# A minibinder at the helical face of an MgtE intracellular domain protein

One lysine of the target stands out at this binding site, because the binder engages it twice over, pairing acidic loop residues with its charge and resting nonpolar side chains against it. The target is a magnesium transporter MgtE intracellular domain-containing protein from Campylobacterales, and the binder is an 86-residue miniprotein. All structures and binding changes described here are computational predictions rather than observations.

Target sequence: MLDELARDKENDEYIKSFIARHPNTTSRTLVYLLKYDKVEMMGAIAGHANTSPEILELMVRSSDKLYTLFKLAQNPNTPAEALDELSEESDSDEIKLAIAQNPSTSKSTLMNLFDEDDIISIEARKNYDYQQALGH

Starting binder sequence: GEIEIGGVVIVPLVNENGQPEIRIRLKDDDDAKRIVKNDDGTWSVYPPQSDEKETFDEDDLPEVVRRTAWFLKEIARFLKEEDENQ

The predicted pose of the binder on its target:
């Protein structure tokens, strides 16, 4: 049903945006919506629980919008390799902080964030210690 | 002429306003991104079904076309893979 509504050319931008934010929207529908390339919709897709890791990685490599990259850095499904690439390429403290707090960020990426000042380094150390306790 | 690569169609044309335009879309889909030459010699890229645009200098045109086509090719590839894995 949501996929059929997203594909309907007569549905307006409001309906497509609602679909991108709806928790039940499928991965395939979210991928289809990427073609519309609207900032608000791209942010919703980047933050969506059903967006597949492969699509999140694609979006990290394709986006130059700070808002979308920030949503990708927050998404727990974003692959560790994509988060590492984003942490190396970004000058944004907000994005680096989101990566430091992401449960999927690799230990090596977190260790590189230990050199940051302020809250970024604190959160990276907390996340590293938490992952050490779980990773057993 | 029309170029088809990796599930993406690239259509260079002269639009109804007499402007050079490149349309880039998924195969079997009428919704195209439009890259249009402006009167001042800059170019604008428009999302499908949208008047919202980003404007850039002609020197950047090859990169904008390449990245637009690349992004749509990746979408096409993922959609094909999802259908095969169901």
């Amino acid at each position: 049903m949501l996929d059929e509504l997203a594909r309907d050319k007569e549905n307006d931008e409001y309906i497509k945006s609602f679909i991108a934010r709806h928790p039940n929207t499928t991965s395939r529908t979210l991928v289809y919506l990427l073609k519309y390339d609207k900032v608000e919709m791209m942010g919703a897709i980047a933050g969506h629980a059903n967006t597949s890791p492969e699509i999140l990685e694609l979006m990290v490599r394709s986006s130059d919008k700070l808002y979308t990259l920030f949503k990708l850095a927050q998404n727990p499904n974003t692959p560790a390799e994509a988060l590492d690439e984003l942490s190396e390429e970004s000058d944004s403290d907000e994005i680096k902080l989101a990566i430091a707090q992401n449960p999927s960020t690799s230990k090596s990426t977190l260790m590189n964030l230990f050199d940051e000042d302020d809250i970024i380094s604190i959160e990276a150390r907390k996340n590293y210690d938490y992952q050490q306790a779980l990773g057993h | 002429g029309e170029i088809e690569i990796g599930g993406v169609v690239i259509v260079p044309l002269v639009n109804e306003n007499g402007q050079p335009e490149i349309r880039i879309r998924l195969k079997d889909d009428d919704d195209a991104k439009r890259i249009v030459k402006n009167d001042d010699g800059t170019w604008s890229v428009y999302p499908p079904q949208s008047d919202e645009k980003e404007t850039f200098d002609e020197d950047d045109l090859p990169e904008v076309v390449r990245r637009t086509a690349w992004f749509l090719k990746e979408i096409a590839r993922f959609l094909k893979e999802e259908d095969e894995n169901q």

The lysine is K35. Beside it, the target's V31, L34, I55 and L58 form a hydrophobic patch that receives the binder's helix, with the target's R28 and R61 toward either end. Each round makes substitutions in the template, meaning the best design so far, and is judged against it.

## The hydrophobic patch and the K35 edge

Round 1 combines Q to M at position 49, L to D at position 72 and F to N at position 78. The binder's loop residue Q49 only grazes the target's K9, K16 and Y36, while on the helix L72 rests against target K35 and F78 against target V31 and I55. With these swapped in, the design is predicted to be a far weaker binder, and the template stands. The variant cannot be placed reliably on the target. Making two hydrophobic contact residues polar is a plausible cause, although the three effects cannot be separated.

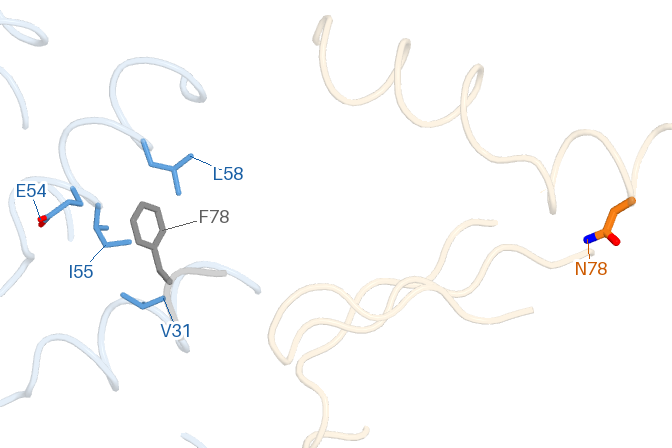
F to N at position 78, overlaid on the template's pose, with the old side chain gray, the new one orange and target V31, E54, I55 and L58 blue. In every panel, a dashed line is a polar contact in that particular model; the discussion ignores those that don't recur across predictions.

Round 2 substitutes K to Y at position 33, on the binder's fourth strand, where the lysine lies against target D37 and forms a salt bridge with it. The computed effect on binding is favorable, and the variant becomes the template. Y33 packs against target K35 and hydrogen-bonds to its backbone. Nearby, the binder's D29, P47 and Q49 gain contacts with the target's Y32, D37 and Y36, respectively, suggesting that the ring helps seat the surrounding loops.

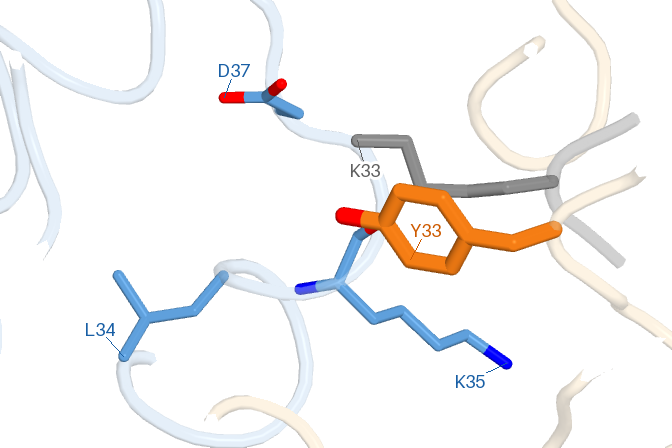
K to Y at position 33, with target L34, K35 and D37.

Round 3 substitutes F to L at position 78, where the ring contacts target V31, S52 and I55. After this substitution, the predicted affinity is far higher, and L78 is carried forward. The leucine touches target V31, E54, I55 and L58. Along the binder's helix, W70 now reaches target R61, L79 reaches target Y32, and E82 hydrogen-bonds to target S27. A smaller, branched side chain probably fits the patch better and lets the whole helix settle.

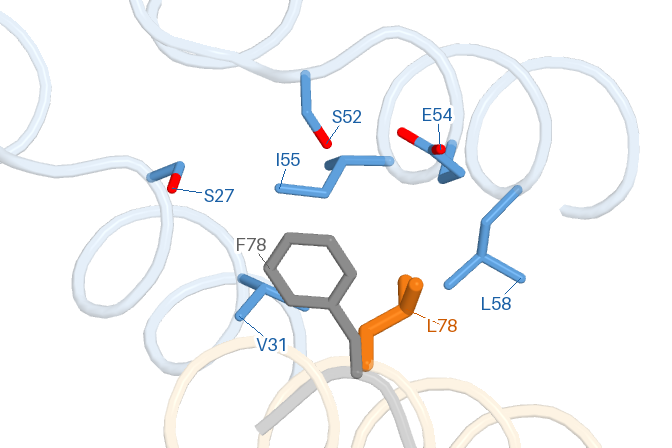
F to L at position 78, with target S27, V31, S52, E54, I55 and L58.

Round 4 substitutes L to M at position 78, amid target V31, E54, I55 and L58. Given methionine, the variant is expected to fall short of the template, so leucine stays. M78 has the same neighbors, and binder R77 gains a salt bridge to target E54, but binder W70 loses target R61 and binder D51 loses target K9. Hydrophobicity alone seems insufficient here, perhaps because a flexible, unbranched chain fills the space less snugly.

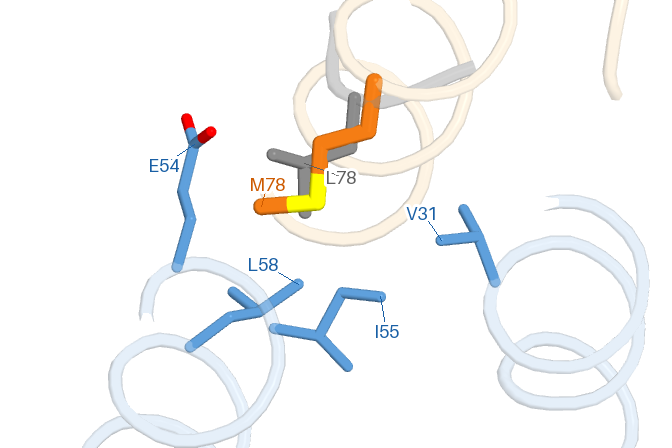
L to M at position 78, with target V31, E54, I55 and L58.

Round 5 substitutes Y to K at position 33, exchanging the ring that packs and hydrogen-bonds at target K35 for the original residue. With lysine swapped back in, the design ends up a weaker binder in the prediction, and Y33 is retained. The salt bridge to target D37 returns, along with others to target K38 and K65, but the binder's D29 and P47 lose their contacts with target Y32 and D37. As in round 2, close packing appears to be worth more at this edge than additional charge pairs.

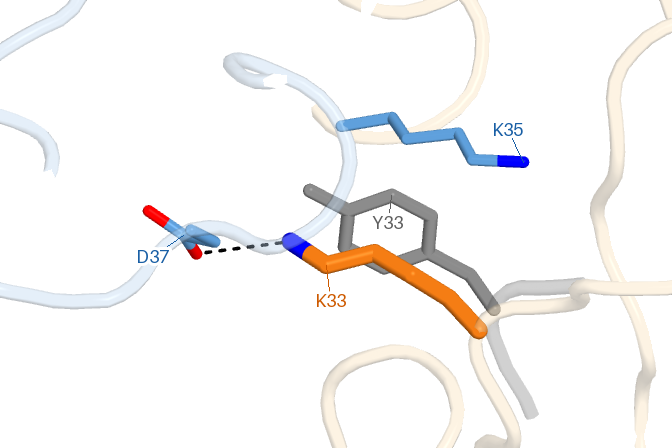
Y to K at position 33, with target K35 and D37.

## Along the binder's helix

Round 6 combines R to K at position 67, L to A at position 79 and D to E at position 83. In the template, R67 hydrogen-bonds to the backbone of target R61, L79 lies against target R28, V31 and Y32, and D83 pairs with target R28. The modelled effect is strongly unfavorable, and the set is dropped. K67 makes no lasting contact and A79 only brushes target V31, whereas E83 keeps the salt bridge and adds packing. The losses at positions 67 and 79 are the likelier causes, though neither is isolated here.

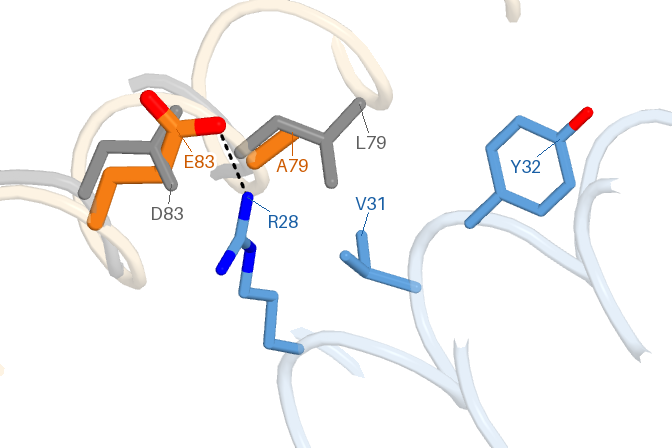
L to A at position 79 and D to E at position 83, with target R28, V31 and Y32.

Round 7 substitutes F to M at position 71, where the ring spans target L34, L58 and S62. After the substitution, the computed affinity is far lower, and F71 stays. Of those three partners, methionine keeps only L58. The broad, rigid ring probably bridges the patch in a way that a slender chain cannot.

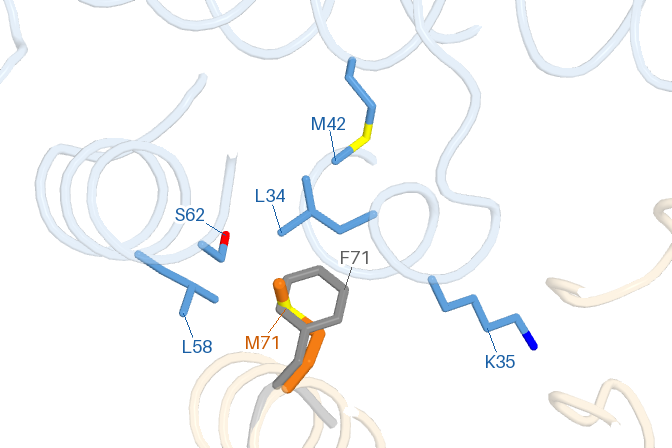
F to M at position 71, with target L34, K35, M42, L58 and S62.

Round 8 substitutes I to Y at position 75, which sits against target V31, L34 and K35. Given tyrosine, the variant is expected to bind far less well than the template and is set aside. Y75 touches target Y32, L34 and K35 and hydrogen-bonds to the Y32 backbone, but it leaves V31. Although some loop contacts are gained, the binder's D29 and Q49 lose hydrogen bonds and its Y33 no longer packs against target K35. The larger ring may crowd the center of the interface, at a cost that its new hydrogen bond does not repay.

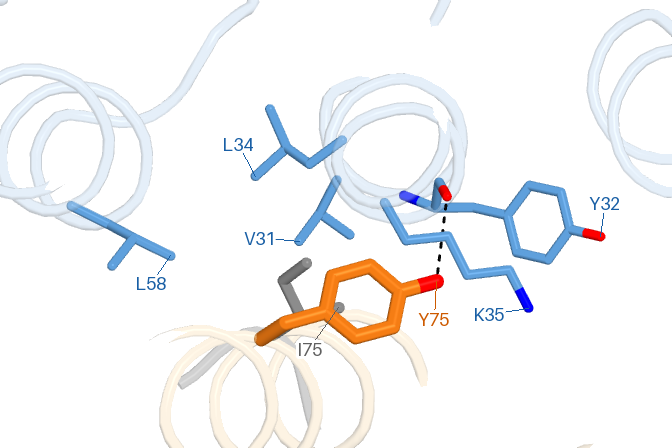
I to Y at position 75, with target V31, Y32, L34, K35 and L58.

Round 9 substitutes L to F at position 79, where the leucine meets target R28, V31 and Y32. Swapping in phenylalanine gives a binder predicted to be weaker, so L79 remains. The ring has the same partners, yet the binder's D29, S50 and D51 lose polar contacts with target Y32, K38 and K9. The added bulk may shift the binder enough to loosen its loops.

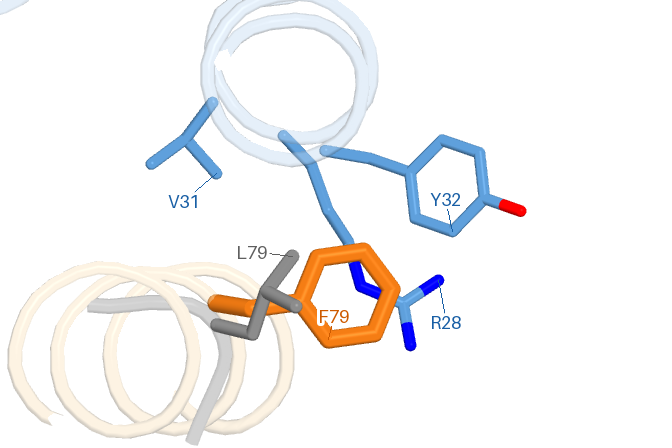
L to F at position 79, with target R28, V31 and Y32.

## The third strand and the ends of the helix

Round 10 substitutes L to D at position 26, a third-strand residue in only marginal contact with target K35. The predicted effect is unfavorable, and the template is unchanged. D26 has no stable partner on the target, and the binder's D29, D31 and D51 lose polar contacts, including the salt bridge from D31 to target K35. Direct contact explains little here, so the leucine may instead support the binder's own fold beneath the loop.

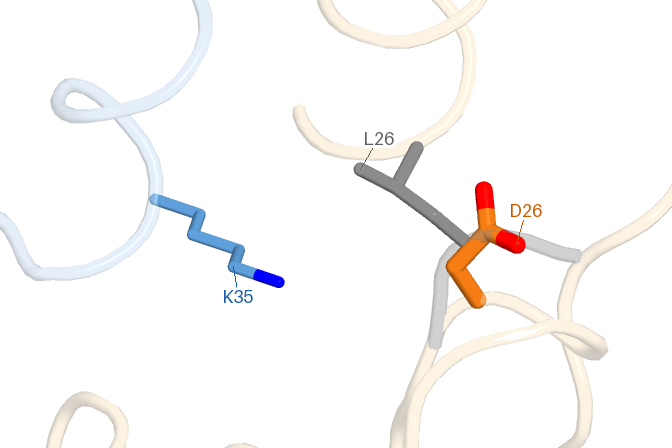
L to D at position 26, with target K35.

Round 11 combines L to R at position 26, Q to D at position 49 and L to I at position 78. In the template, L26 grazes target K35, Q49 hydrogen-bonds to target K16 and rests on target Y36, and L78 contacts target V31, E54, I55 and L58. After these substitutions, the modelled affinity is far lower, and none is kept. No dependable bound structure emerges, so contacts cannot apportion the loss. Isoleucine branches closer to the backbone than leucine and may fit poorly, but either new charge could also be responsible.

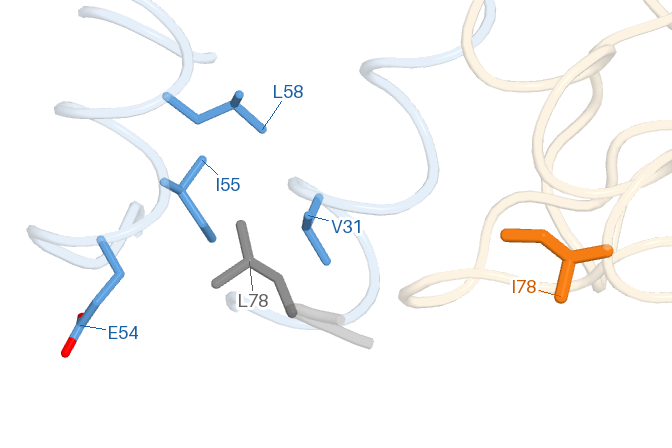
L to I at position 78, overlaid on the template's pose, with target V31, E54, I55 and L58.

Round 12 substitutes L to V at position 79, replacing the side chain that lies across target R28, V31 and Y32. Given valine, the variant is expected to fall short of the template, and leucine is again retained. V79 reaches only target V31. Read alongside the phenylalanine and alanine variants, this suggests a preference for intermediate size, long enough to reach all three partners without displacing the binder.

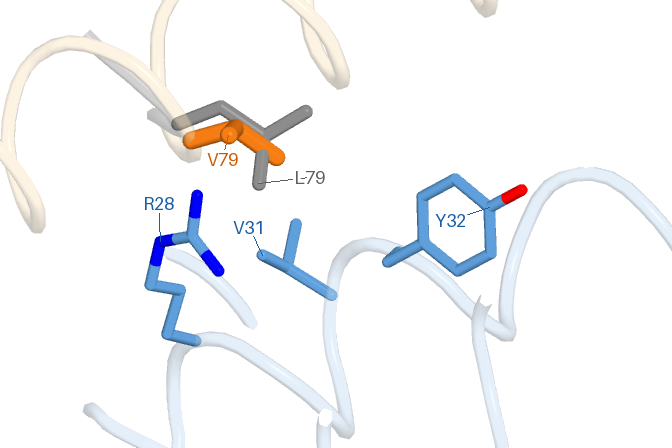
L to V at position 79, with target R28, V31 and Y32.

Round 13 substitutes R to G at position 67, where the arginine hydrogen-bonds to the backbone of target R61. With glycine swapped in, the design is computed to be a far weaker binder, and R67 stays. The variant's placement on the target is uncertain. Glycine removes the side chain that makes the bond and also tends to destabilize helices, so either effect may contribute.

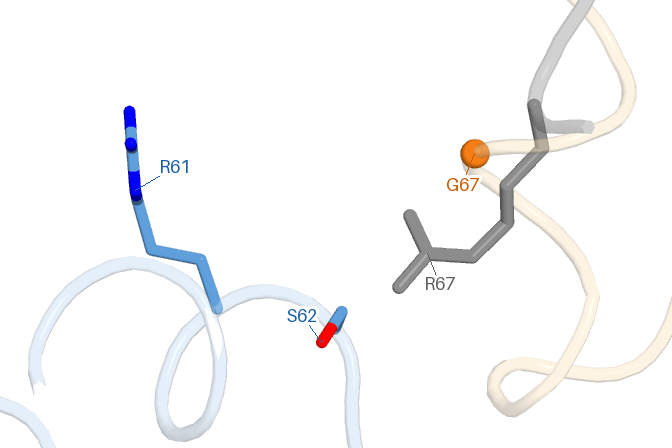
R to G at position 67, overlaid on the template's pose, with target R61 and S62.

## The polar rim

Round 14 combines D to Y at position 51, R to Q at position 67 and E to L at position 82. The binder's loop residue D51 pairs with target K9, R67 bonds to the backbone of target R61, and E82 hydrogen-bonds to target S27 while lying against it and R28. The predicted effect is strongly unfavorable, and the template stands. There is no trustworthy complex from which to read new contacts. Every variant altered at position 67 fares far worse, which casts suspicion on the glutamine without clearing the other two substitutions.

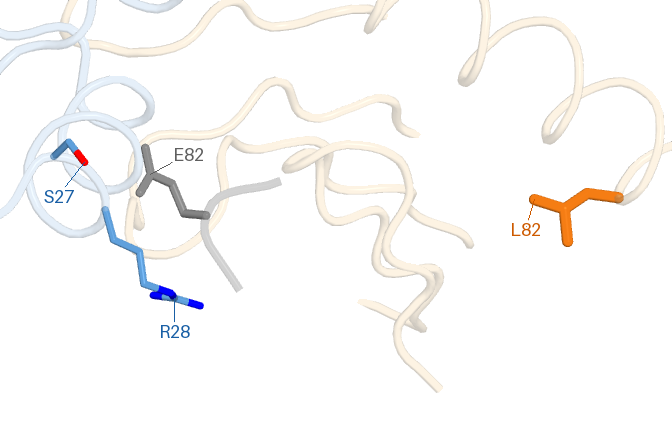
E to L at position 82, overlaid on the template's pose, with target S27 and R28.

Round 15 combines G to E at position 1, S to G at position 50 and D to E at position 83. The binder's terminal G1 has no persistent contact, its loop residue S50 hydrogen-bonds to target K38, and D83 pairs with target R28. After these substitutions, the predicted affinity is lower, and they are discarded. E1 remains unengaged and E83 preserves the salt bridge, but G50 only skims target K38, and its neighbors Q49 and D51 lose their bonds to target K16 and K9. A loosened loop is a reasonable, though unproven, explanation.

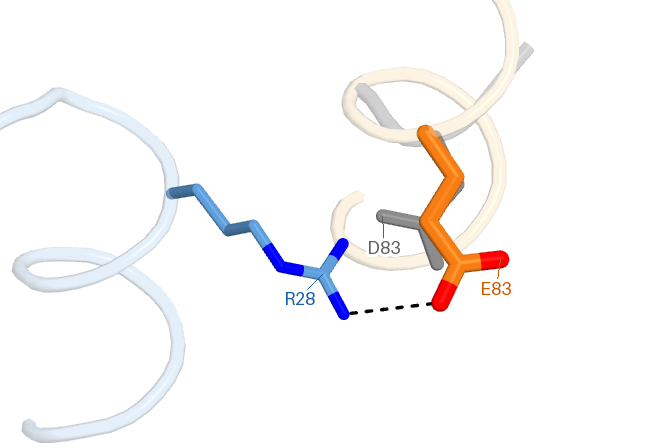
D to E at position 83, with target R28.

Round 16 combines D to E at position 31, K to G at position 53 and E to K at position 81. The binder's loop residue D31 pairs with target K35 and both packs against and hydrogen-bonds to target Y36, while K53 in a loop and E81 on the helix have no regular partners. Given these substitutions, the variant is expected to surpass the template in binding, and it takes its place. E31 keeps the aspartate's contacts and also reaches target K9, whose salt bridge passes from binder D51 to D30. K81 forms a new salt bridge with target E54. Longer reach and better charge matching may both help, but no single substitution can be credited.

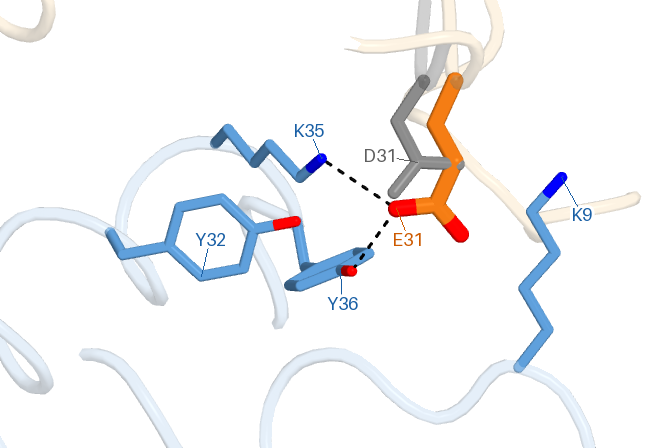
D to E at position 31, with target K9, Y32, K35 and Y36.

## The interface as a whole

The best design of the series is the round 16 variant, which differs from the start in carrying E31, Y33, G53, L78 and K81. It is predicted to bind far better than the starting design, and its interface is modelled with confidence.

Final binder sequence: GEIEIGGVVIVPLVNENGQPEIRIRLKDDDEAYRIVKNDDGTWSVYPPQSDEGETFDEDDLPEVVRRTAWFLKEIARLLKKEDENQ

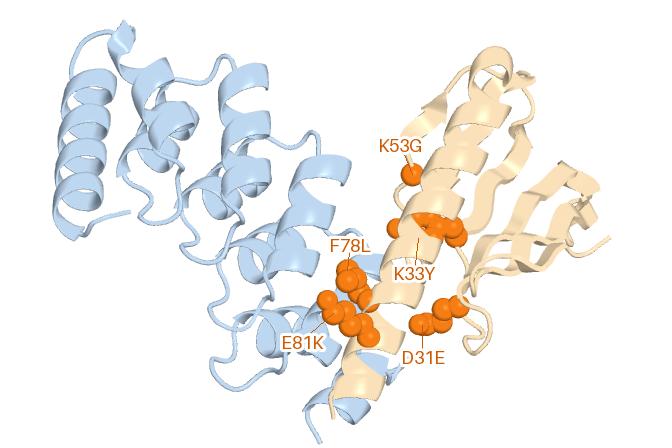
The final complex, with the target pale blue, the binder pale orange and the side chains that differ from the start as orange spheres.

The predictions favor a binder helix whose hydrophobic side chains are closely matched in size to the target's V31, L34, I55 and L58 patch: phenylalanine at position 71, isoleucine at 75 and leucine at 78 and 79, with W70 alongside. They also favor keeping arginine at 67, although its hydrogen bond is not among the final design's contacts, and leucine at 26, possibly for structural support.

Around this core, the preferred binder sets tyrosine at position 33 against target K35 and presents acidic residues at 29 to 31 to target K9 and K35. Its E82 and D83 meet target S27 and R28, and its K81 faces target E54, although E31 and K81 are supported only as part of a combination. The predictions argue against larger rings at 75, 78 or 79, methionine at 71 or 78, a shorter side chain at 79, and polar replacements in the hydrophobic core. They also discourage adding a salt bridge or hydrogen bond at the expense of close packing.